A phenylalanine sits on an exposed strand of 8-oxo-dGTP diphosphatase from Pseudomonadota, in a leucine-rich patch that also holds an arginine. This patch is the target site for a 65-residue minibinder. Every structure and outcome described here comes from computation, and none from measurement.

The target sequence: MSKSKQSPVHVAVGVILDLDRRVLVSKRHIDSHQGGYWEFPGGKVEVGETVERALSREIKEELGLEILTAFPLQKITHEYHDKSVLLDVYLVASFTGEAMGLEGQAIKWQPLDSLAKSDFPAANAEIIKTLQLPEELTIMSDVSTLDK

The starting binder: MRRKFNFPKEDIEEVEKFIEEVRSSSESPEELYAKLLRRPFMARGEIDITIVYLILYKIEELYNR

Predicted starting complex, target first:
Amino acid sequence: MSKSKQSPVHVAVGVILDLDRRVLVSKRHIDSHQGGYWEFPGGKVEVGETVERALSREIKEELGLEILTAFPLQKITHEYHDKSVLLDVYLVASFTGEAMGLEGQAIKWQPLDSLAKSDFPAANAEIIKTLQLPEELTIMSDVSTLDK
Amino acid sequence: MRRKFNFPKEDIEEVEKFIEEVRSSSESPEELYAKLLRRPFMARGEIDITIVYLILYKIEELYNR
Repeated sequence: MSKSKQSPVHVAVGVILDLDRRVLVSKRHIDSHQGGYWEFPGGKVEVGETVERALSREIKEELGLEILTAFPLQKITHEYHDKSVLLDVYLVASFTGEAMGLEGQAIKWQPLDSLAKSDFPAANAEIIKTLQLPEELTIMSDVSTLDK
Repeated sequence: MRRKFNFPKEDIEEVEKFIEEVRSSSESPEELYAKLLRRPFMARGEIDITIVYLILYKIEELYNR
């Protein structure tokens, strides 16, 4: 048994949220695995690196942003044909800099209520589900504007 | 306010109380947001998206965003 232990590929993922309830997403390069889909930014956690360091490093490399505050949000294990992946998802609550696609990728600030799961790989779609309010918490109150 | 949400009353009261404690020492809406998120994280060990929405809507109200 030369290599008997395999752990999931550990991936740091950032949900970068502004105060206007928009999230920063990037488009996968067309030549990459699942190219053409949108995704939440992030990347692999390297040997000897914490997930927080990996997140900060990847976000700076990809987008030019410096993370100031981030909180753990969700962990997702996803099984592929020949490997498993652990998505370690953080809510990035504050940052400095102006987002740019520094690797040539398209980026956008997308309103949370307009995210379409079909535009994302399956594992990222699970993140979108977490970002949605339960329906019982949303009330349309147009009628109340008539009560003065 | 264009929408109303049925957030749990205890969560609303907790966020409003903490706003009263920290707003005057917060130099920006971004700083206030980060401070407001820290308290539920320290208390629960996790961030709940319901609390995130509640805080964002409270900040929108406070700063006329």

That phenylalanine is the target's F71, and the arginine is R21. The binder covers F71 mainly with its second helix and R21 with its third, while its N-terminal loop runs alongside the target's L137 and T138. Each trial applies a few swaps to the baseline, the best design so far.

Trial 1 swaps F to Y at position 5, E to Q at position 30 and E to D at position 31. The binder's F5 rests on the target's L133 and T138, E30 leans on L19, and E31 has no lasting contact. The result is a better predicted binder and becomes the baseline. Y5 keeps the same partners, Q30 moves to the target's S94, and D31 stays free. Elsewhere, I47 and T50 reach the target's L73 and L133, while P29 eases off L19. Removing a charge beside a leucine may help, but no swap is tested alone.

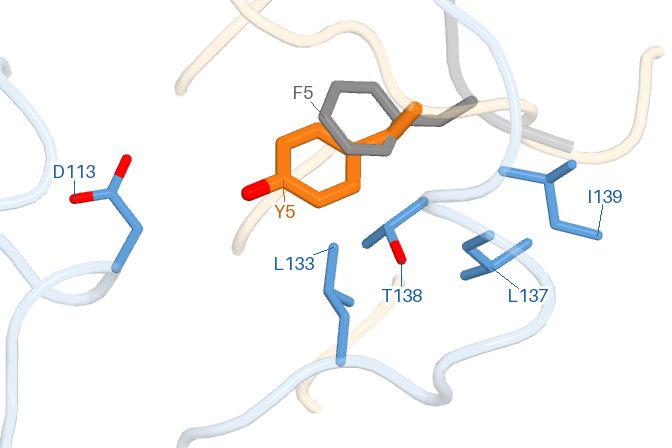
F to Y at position 5, with the old side chain in gray, the new one in orange, and target residues including L133 and T138 in blue. Only one of the repeated predictions is pictured each time, with dashes for its possible hydrogen bonds; the description keeps to bonds found in a majority of the models.

Trial 2 changes L to G at position 37 and Y to R at position 57, residues that lie against the target's F71 and R21, respectively. The predicted effect is strongly negative, and no reliable binding pose emerges. Glycine probably uncovers F71 and loosens the helix, while the new arginine may repel R21.

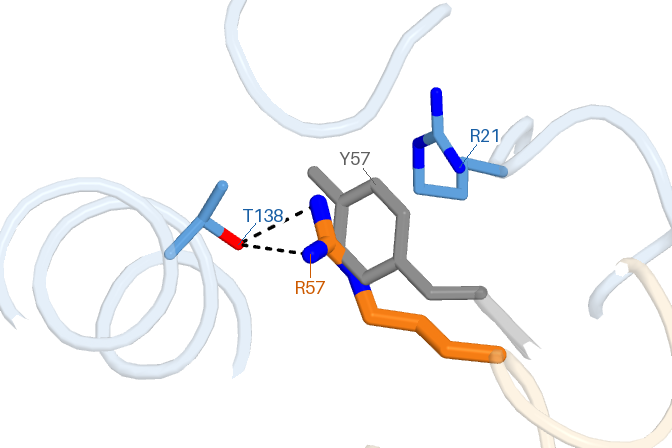
Y to R at position 57, with the target's R21 and T138.

Trial 3 swaps L to M at position 56, I to V at position 59 and E to V at position 60. L56 sits against the target's L19 and R21, I59 grazes L19, and E60 forms a salt bridge with R21. This is a far poorer predicted binder, which cannot be placed with confidence. A worse fit around L19 or the loss of the acid could be responsible.

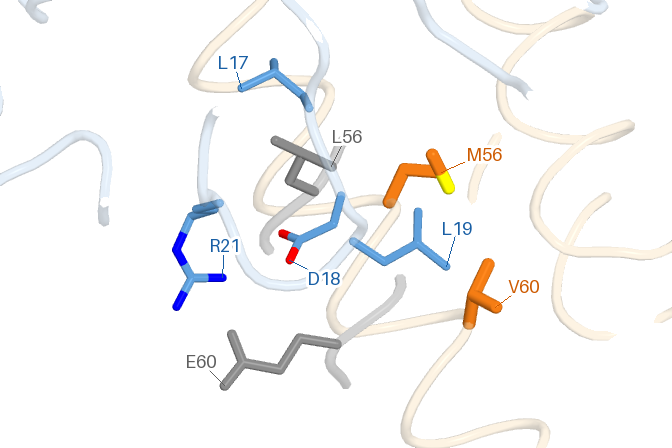
L to M at position 56 and E to V at position 60, overlaid on the baseline pose near the target's L19 and R21.

Trial 4 changes L to R at position 37, on the target's F71, and E to Q at position 60, the charge partner of R21. Predicted binding is much poorer, and the pose is uncertain. Arginine likely brings charge into a hydrophobic contact, while glutamine cannot make a salt bridge.

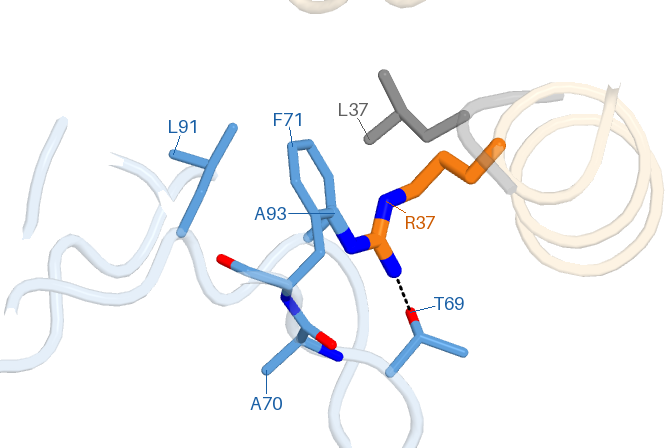
L to R at position 37, with the target's T69, F71 and L91.

Trial 5 combines L to N at position 37, L to K at position 56 and E to G at position 60. Between them, the old residues touch the target's F71, L19 and R21. The predicted effect is strongly negative, with no dependable complex. Making both leucines polar plausibly strips away hydrophobic contact, though the glycine may hurt too.

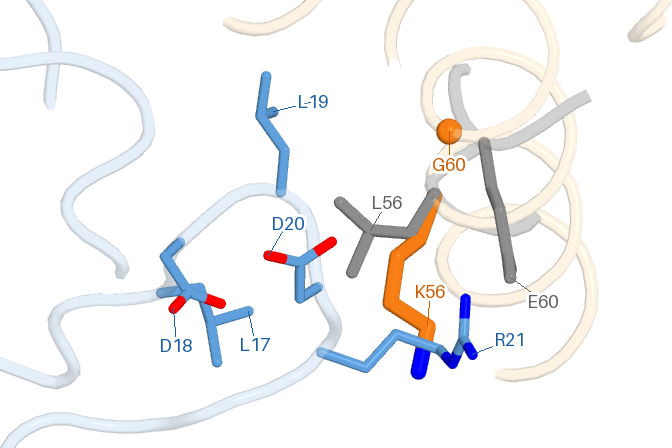
L to K at position 56 and E to G at position 60, overlaid on the baseline pose near the target's L17, L19 and R21.

Trial 6 swaps R to P at position 3 and K to S at position 4. R3 brushes the target's D113, and K4 forms a salt bridge with D142. The variant is a poorer predicted binder. P3 only grazes the target's T138, and S4 skims L137 to I139 and S141. The loop may miss its positive charges near these acids.

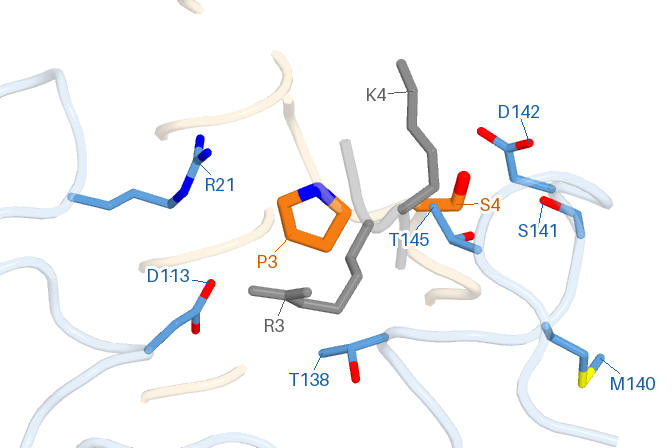
R to P at position 3 and K to S at position 4, with the target's D113, T138 and D142.

Trial 7 changes P to K at position 8, which lightly touches the target's L137, and A to V at position 34, which rests on T69. The predicted effect is positive, and both swaps join the baseline. K8 has no steady partner, but V34 spans the target's T69 and A93, and Q30 now touches L19 and hydrogen-bonds to the A93 backbone. Valine may fill spare room, offsetting the loss of N6's backbone hydrogen bond to L137 and of T50's contacts with L133 and L137. The lysine's share is unknown.

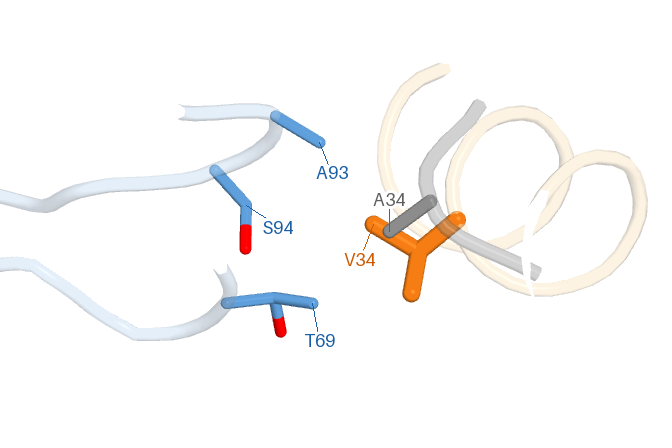
A to V at position 34, with the target's T69, A93 and S94.

Trial 8 swaps R to H at position 3, currently against the target's D113, and L to K at position 56, nestled among L17, L19 and R21. It gives a far poorer predicted binder. The pose changes: H3 is free, and K56 hydrogen-bonds to the target's backbone at K129, T130 and Q132. Lysine's charge seems ill suited to the hydrophobic spot that leucine fills.

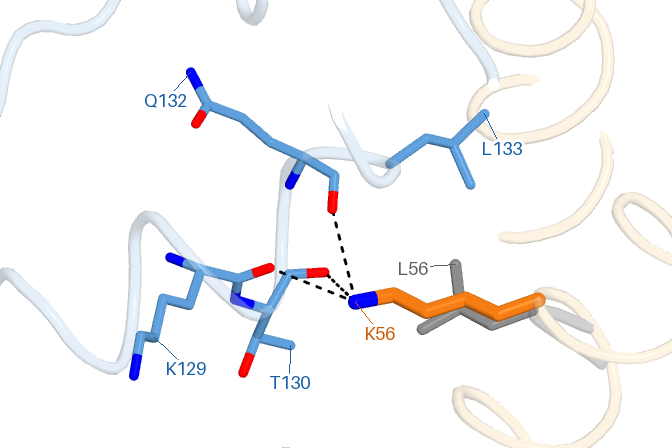
L to K at position 56, with the old binder overlaid on the new pose by the target's K129, T130 and Q132.

Trial 9 changes Q to L at position 30 and Y to T at position 33. Both old residues engage the target's L19 and A93, and Q30 also meets S94. The predicted effect is sharply negative, leaving no trustworthy pose. Leucine cannot replace glutamine's side-chain hydrogen bond, and threonine is probably too small to stand in for the ring.

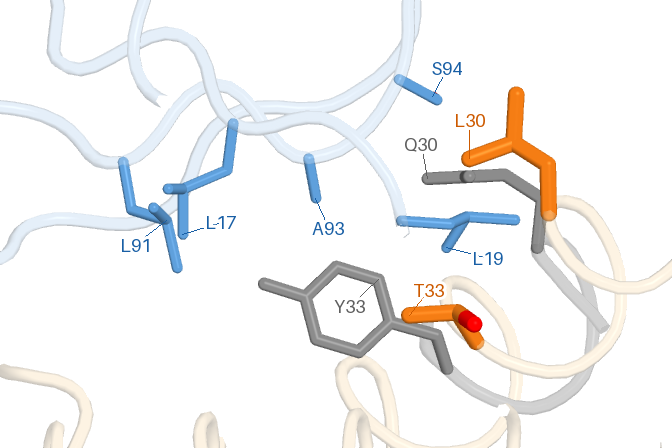
Q to L at position 30 and Y to T at position 33, with the target's L19, A93 and S94.

Trial 10 swaps R to M at position 38, which lies along the target's F71, and E to A at position 61, which has no steady contact. Predicted binding is about the same, so the baseline stays. M38 still covers F71, and Y5 adds a contact with L137. Arginine's carbon chain may matter more here than its charge.

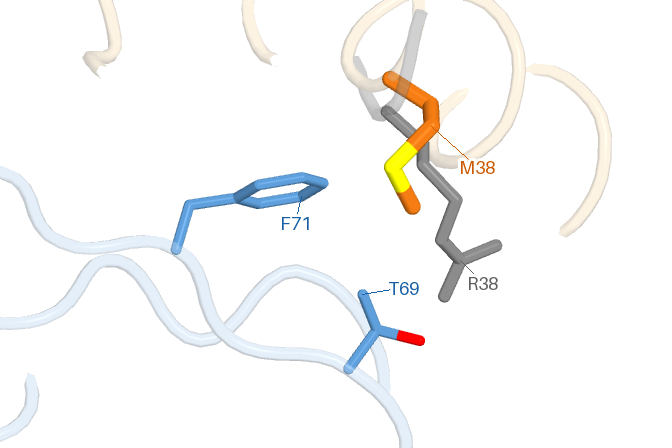
R to M at position 38, with the target's T69 and F71.

Trial 11 changes F to I at position 18, off the interface in the first helix, and Y to D at position 57, which leans on the target's R21. This is a better predicted binder, and both swaps carry forward. D57 forms a salt bridge with R21 and N6 regains its backbone bond to L137, although L56 loses touch with L17. The new charge pair is the likeliest explanation, but I18 could contribute through the binder's fold.

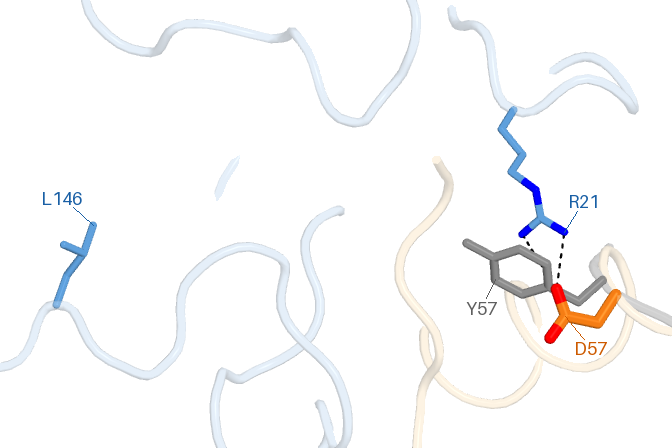
Y to D at position 57, with the target's R21 and L146.

Trial 12 swaps M to Q at position 1, N to K at position 6 and S to A at position 26. M1 grazes the target's M140, N6 bonds to L137 and touches I139, and S26 has no regular partner. The predicted effect is neutral, and the swaps are dropped. Q1 still grazes M140, and K6 loses I139 but keeps the L137 bond, presumably because it uses only backbone atoms.

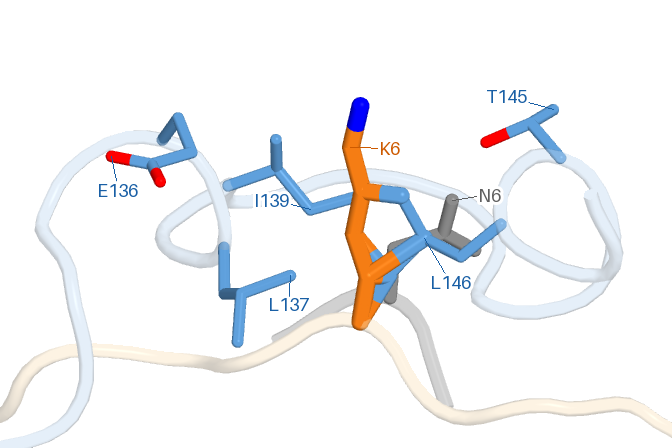
N to K at position 6, with the target's E136, L137 and I139.

Trial 13 brings E to M at position 14, E to K at position 20 and R to E at position 38. Only R38 steadily contacts the target, at F71. Predicted binding holds level, and the baseline stands. The first-helix positions remain free, and E38 still rests on F71, suggesting that a long side chain of either charge can serve.

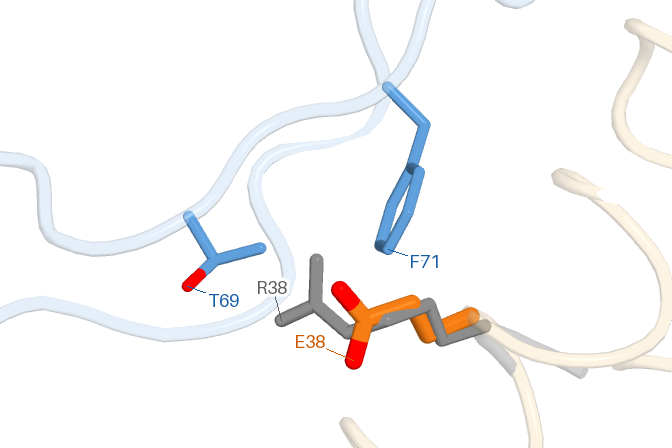
R to E at position 38, with the target's T69 and F71.

Trial 14 combines N to K at position 6, R to E at position 38 and T to L at position 50. N6 meets the target's L137 and I139, R38 meets F71, and T50 meets L137. There is little predicted change, so nothing is kept. K6 retains just the backbone bond, E38 stays on F71, and L50 switches to L133. I49 also reaches L133, and R3 gains a hydrogen bond with the target's D113, without evident benefit.

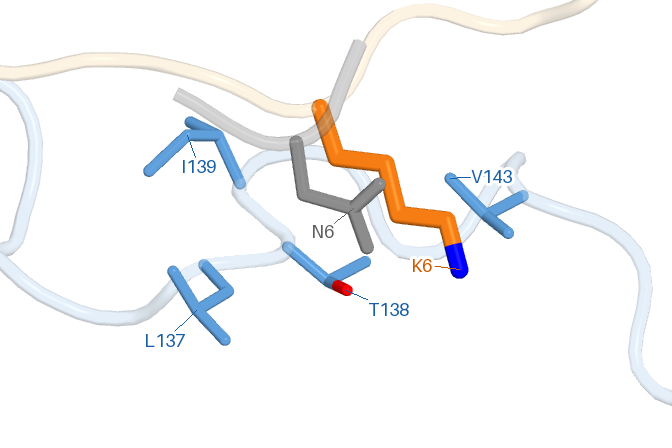
N to K at position 6, with the target's L137, T138 and I139.

Trial 15 swaps L to M at position 37 and Y to D at position 53. L37 touches the target's F71 and L91, while Y53 lies on L133 and hydrogen-bonds to the L131 backbone. The variant is a much poorer predicted binder. M37 keeps both partners, D53 still touches L133 and forms a salt bridge with R21, and new hydrogen bonds reach the target's T69 and P72. However, the bonds to L131 and L137 disappear. Another charge pair probably cannot make up for losing an aromatic ring among leucines, though methionine may share the blame.

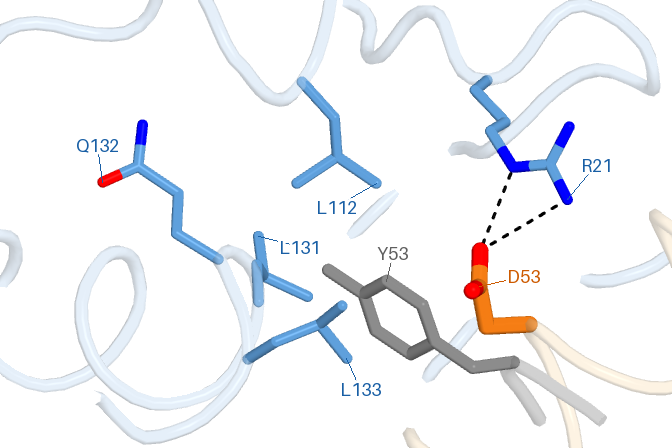
Y to D at position 53, with the target's R21, L131 and L133.

Trial 16 changes Y to F at position 5, P to Q at position 29 and E to R at position 60. Y5 rests on the target's L133 and T138, P29 brushes L19, and E60 pairs with R21. The predicted effect is neutral, leaving the baseline in place. F5 adds L137, Q29 still brushes L19, and R60 loses steady contact. Elsewhere, the binder's K4 and Y53 gain contacts, while V34 loses A93. The salt bridge may be dispensable with D57 present, or the added packing may compensate.

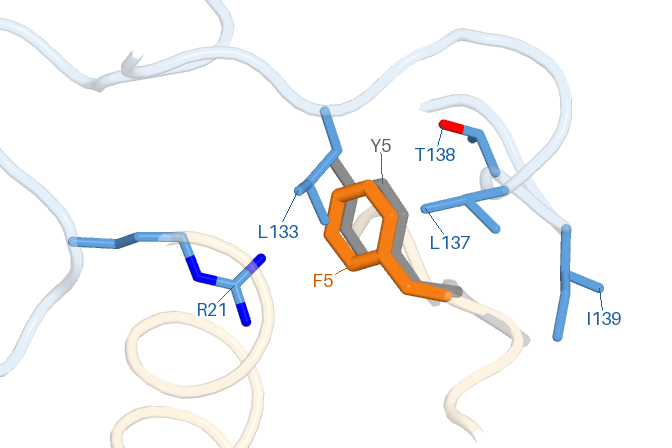
Y to F at position 5, with the target's L133, L137 and T138.

Trial 17 swaps N to K at position 6, beside the target's L137 and I139, and S to K at position 25, off the interface. Predicted binding is essentially unchanged, and so is the baseline. K6 preserves both contacts and K25 finds no partner, which fits the idea that position 6 works mainly through its backbone.

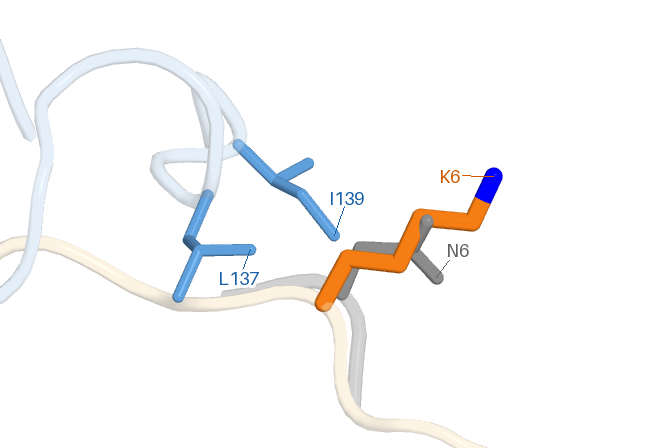
N to K at position 6, with the target's L137 and I139.

Trial 18 changes R to Y at position 3, Y to N at position 5 and Y to R at position 33. R3 skims the target's M140, Y5 covers L133 and T138, and Y33 covers L19 and A93. The predicted effect is negative. In a shifted pose, Y3 meets T138, and R33 keeps its neighbors while hydrogen-bonding to the target's backbone at L17, D18 and A93. But N5 disengages, and the binder's N6 and Q30 lose their hydrogen bonds, losses that seem to outweigh the gains.

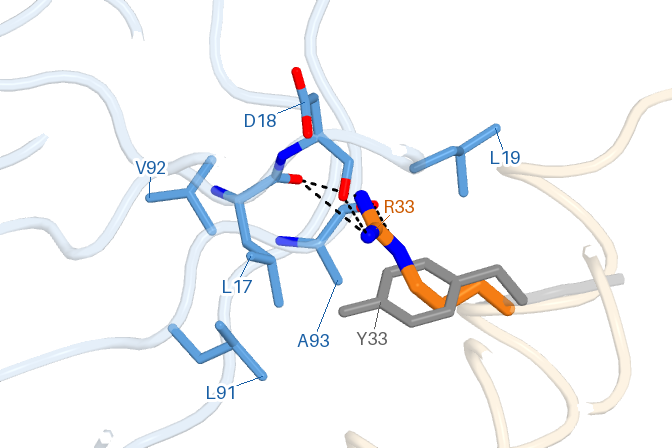
Y to R at position 33, with the target's L17, D18, L19 and A93.

Trial 19 swaps K to L at position 4, which lightly touches the target's T138 to M140, and I to R at position 59, which grazes L19. The result is a far poorer predicted binder with no reliable pose. Such faint contacts do not explain so large a drop.

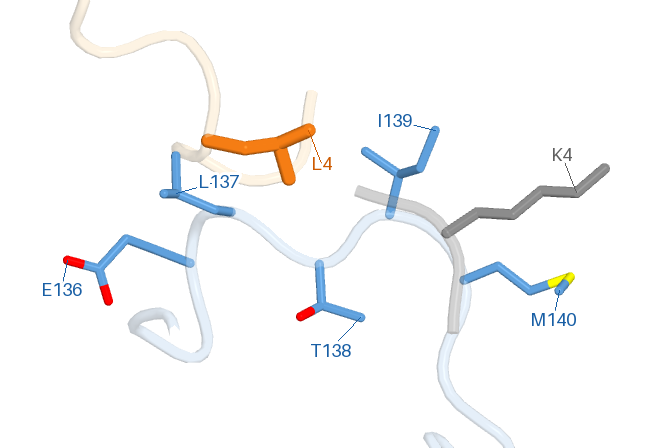
K to L at position 4, overlaid on the baseline pose near the target's T138, I139 and M140.

The best design is the one from trial 11, a far better predicted binder than the start, with a confidently modelled interface. It carries Y5, Q30 and D31 from trial 1, K8 and V34 from trial 7, and I18 and D57 from trial 11.

Its sequence: MRRKYNFKKEDIEEVEKIIEEVRSSSESPQDLYVKLLRRPFMARGEIDITIVYLILDKIEELYNR

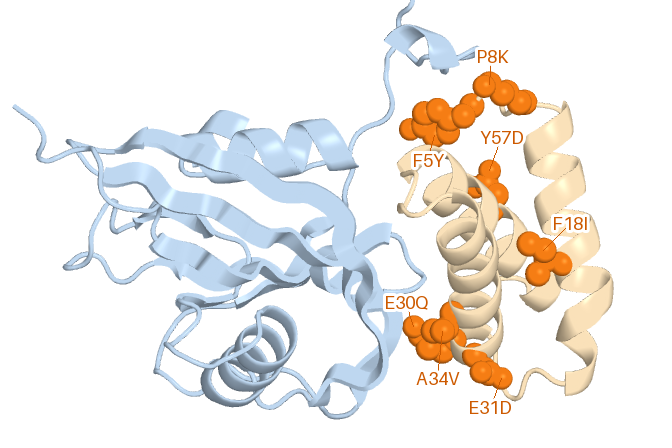
The final complex, with the target in pale blue, the binder in pale orange and the side chains that differ from the start as orange spheres.

The predictions favor a binder that covers this target's hydrophobic patch, with leucine at position 37 against F71 and L91, and leucine at position 56 against L19 and R21. They favor aromatic rings at position 33, over L19 and A93, and at positions 5 and 53, around L133. Valine at 34 and a hydrogen-bonding glutamine at 30 suit the surface near A93. The binder's F41, I47, I49 and R65 also sit in the interface but go untested.

Around that core, the predictions favor an acid facing the target's R21, notably at position 57, and a backbone at position 6 that can pair with L137. Position 38 accepts long side chains of varied charge. Because the swaps come in groups, each preference is an inference. The predictions disfavor charged or polar replacements for the two leucines, glycine in the contact helices, and small polar residues in place of the rings at 5, 33 and 53, even when the exchange brings a new salt bridge.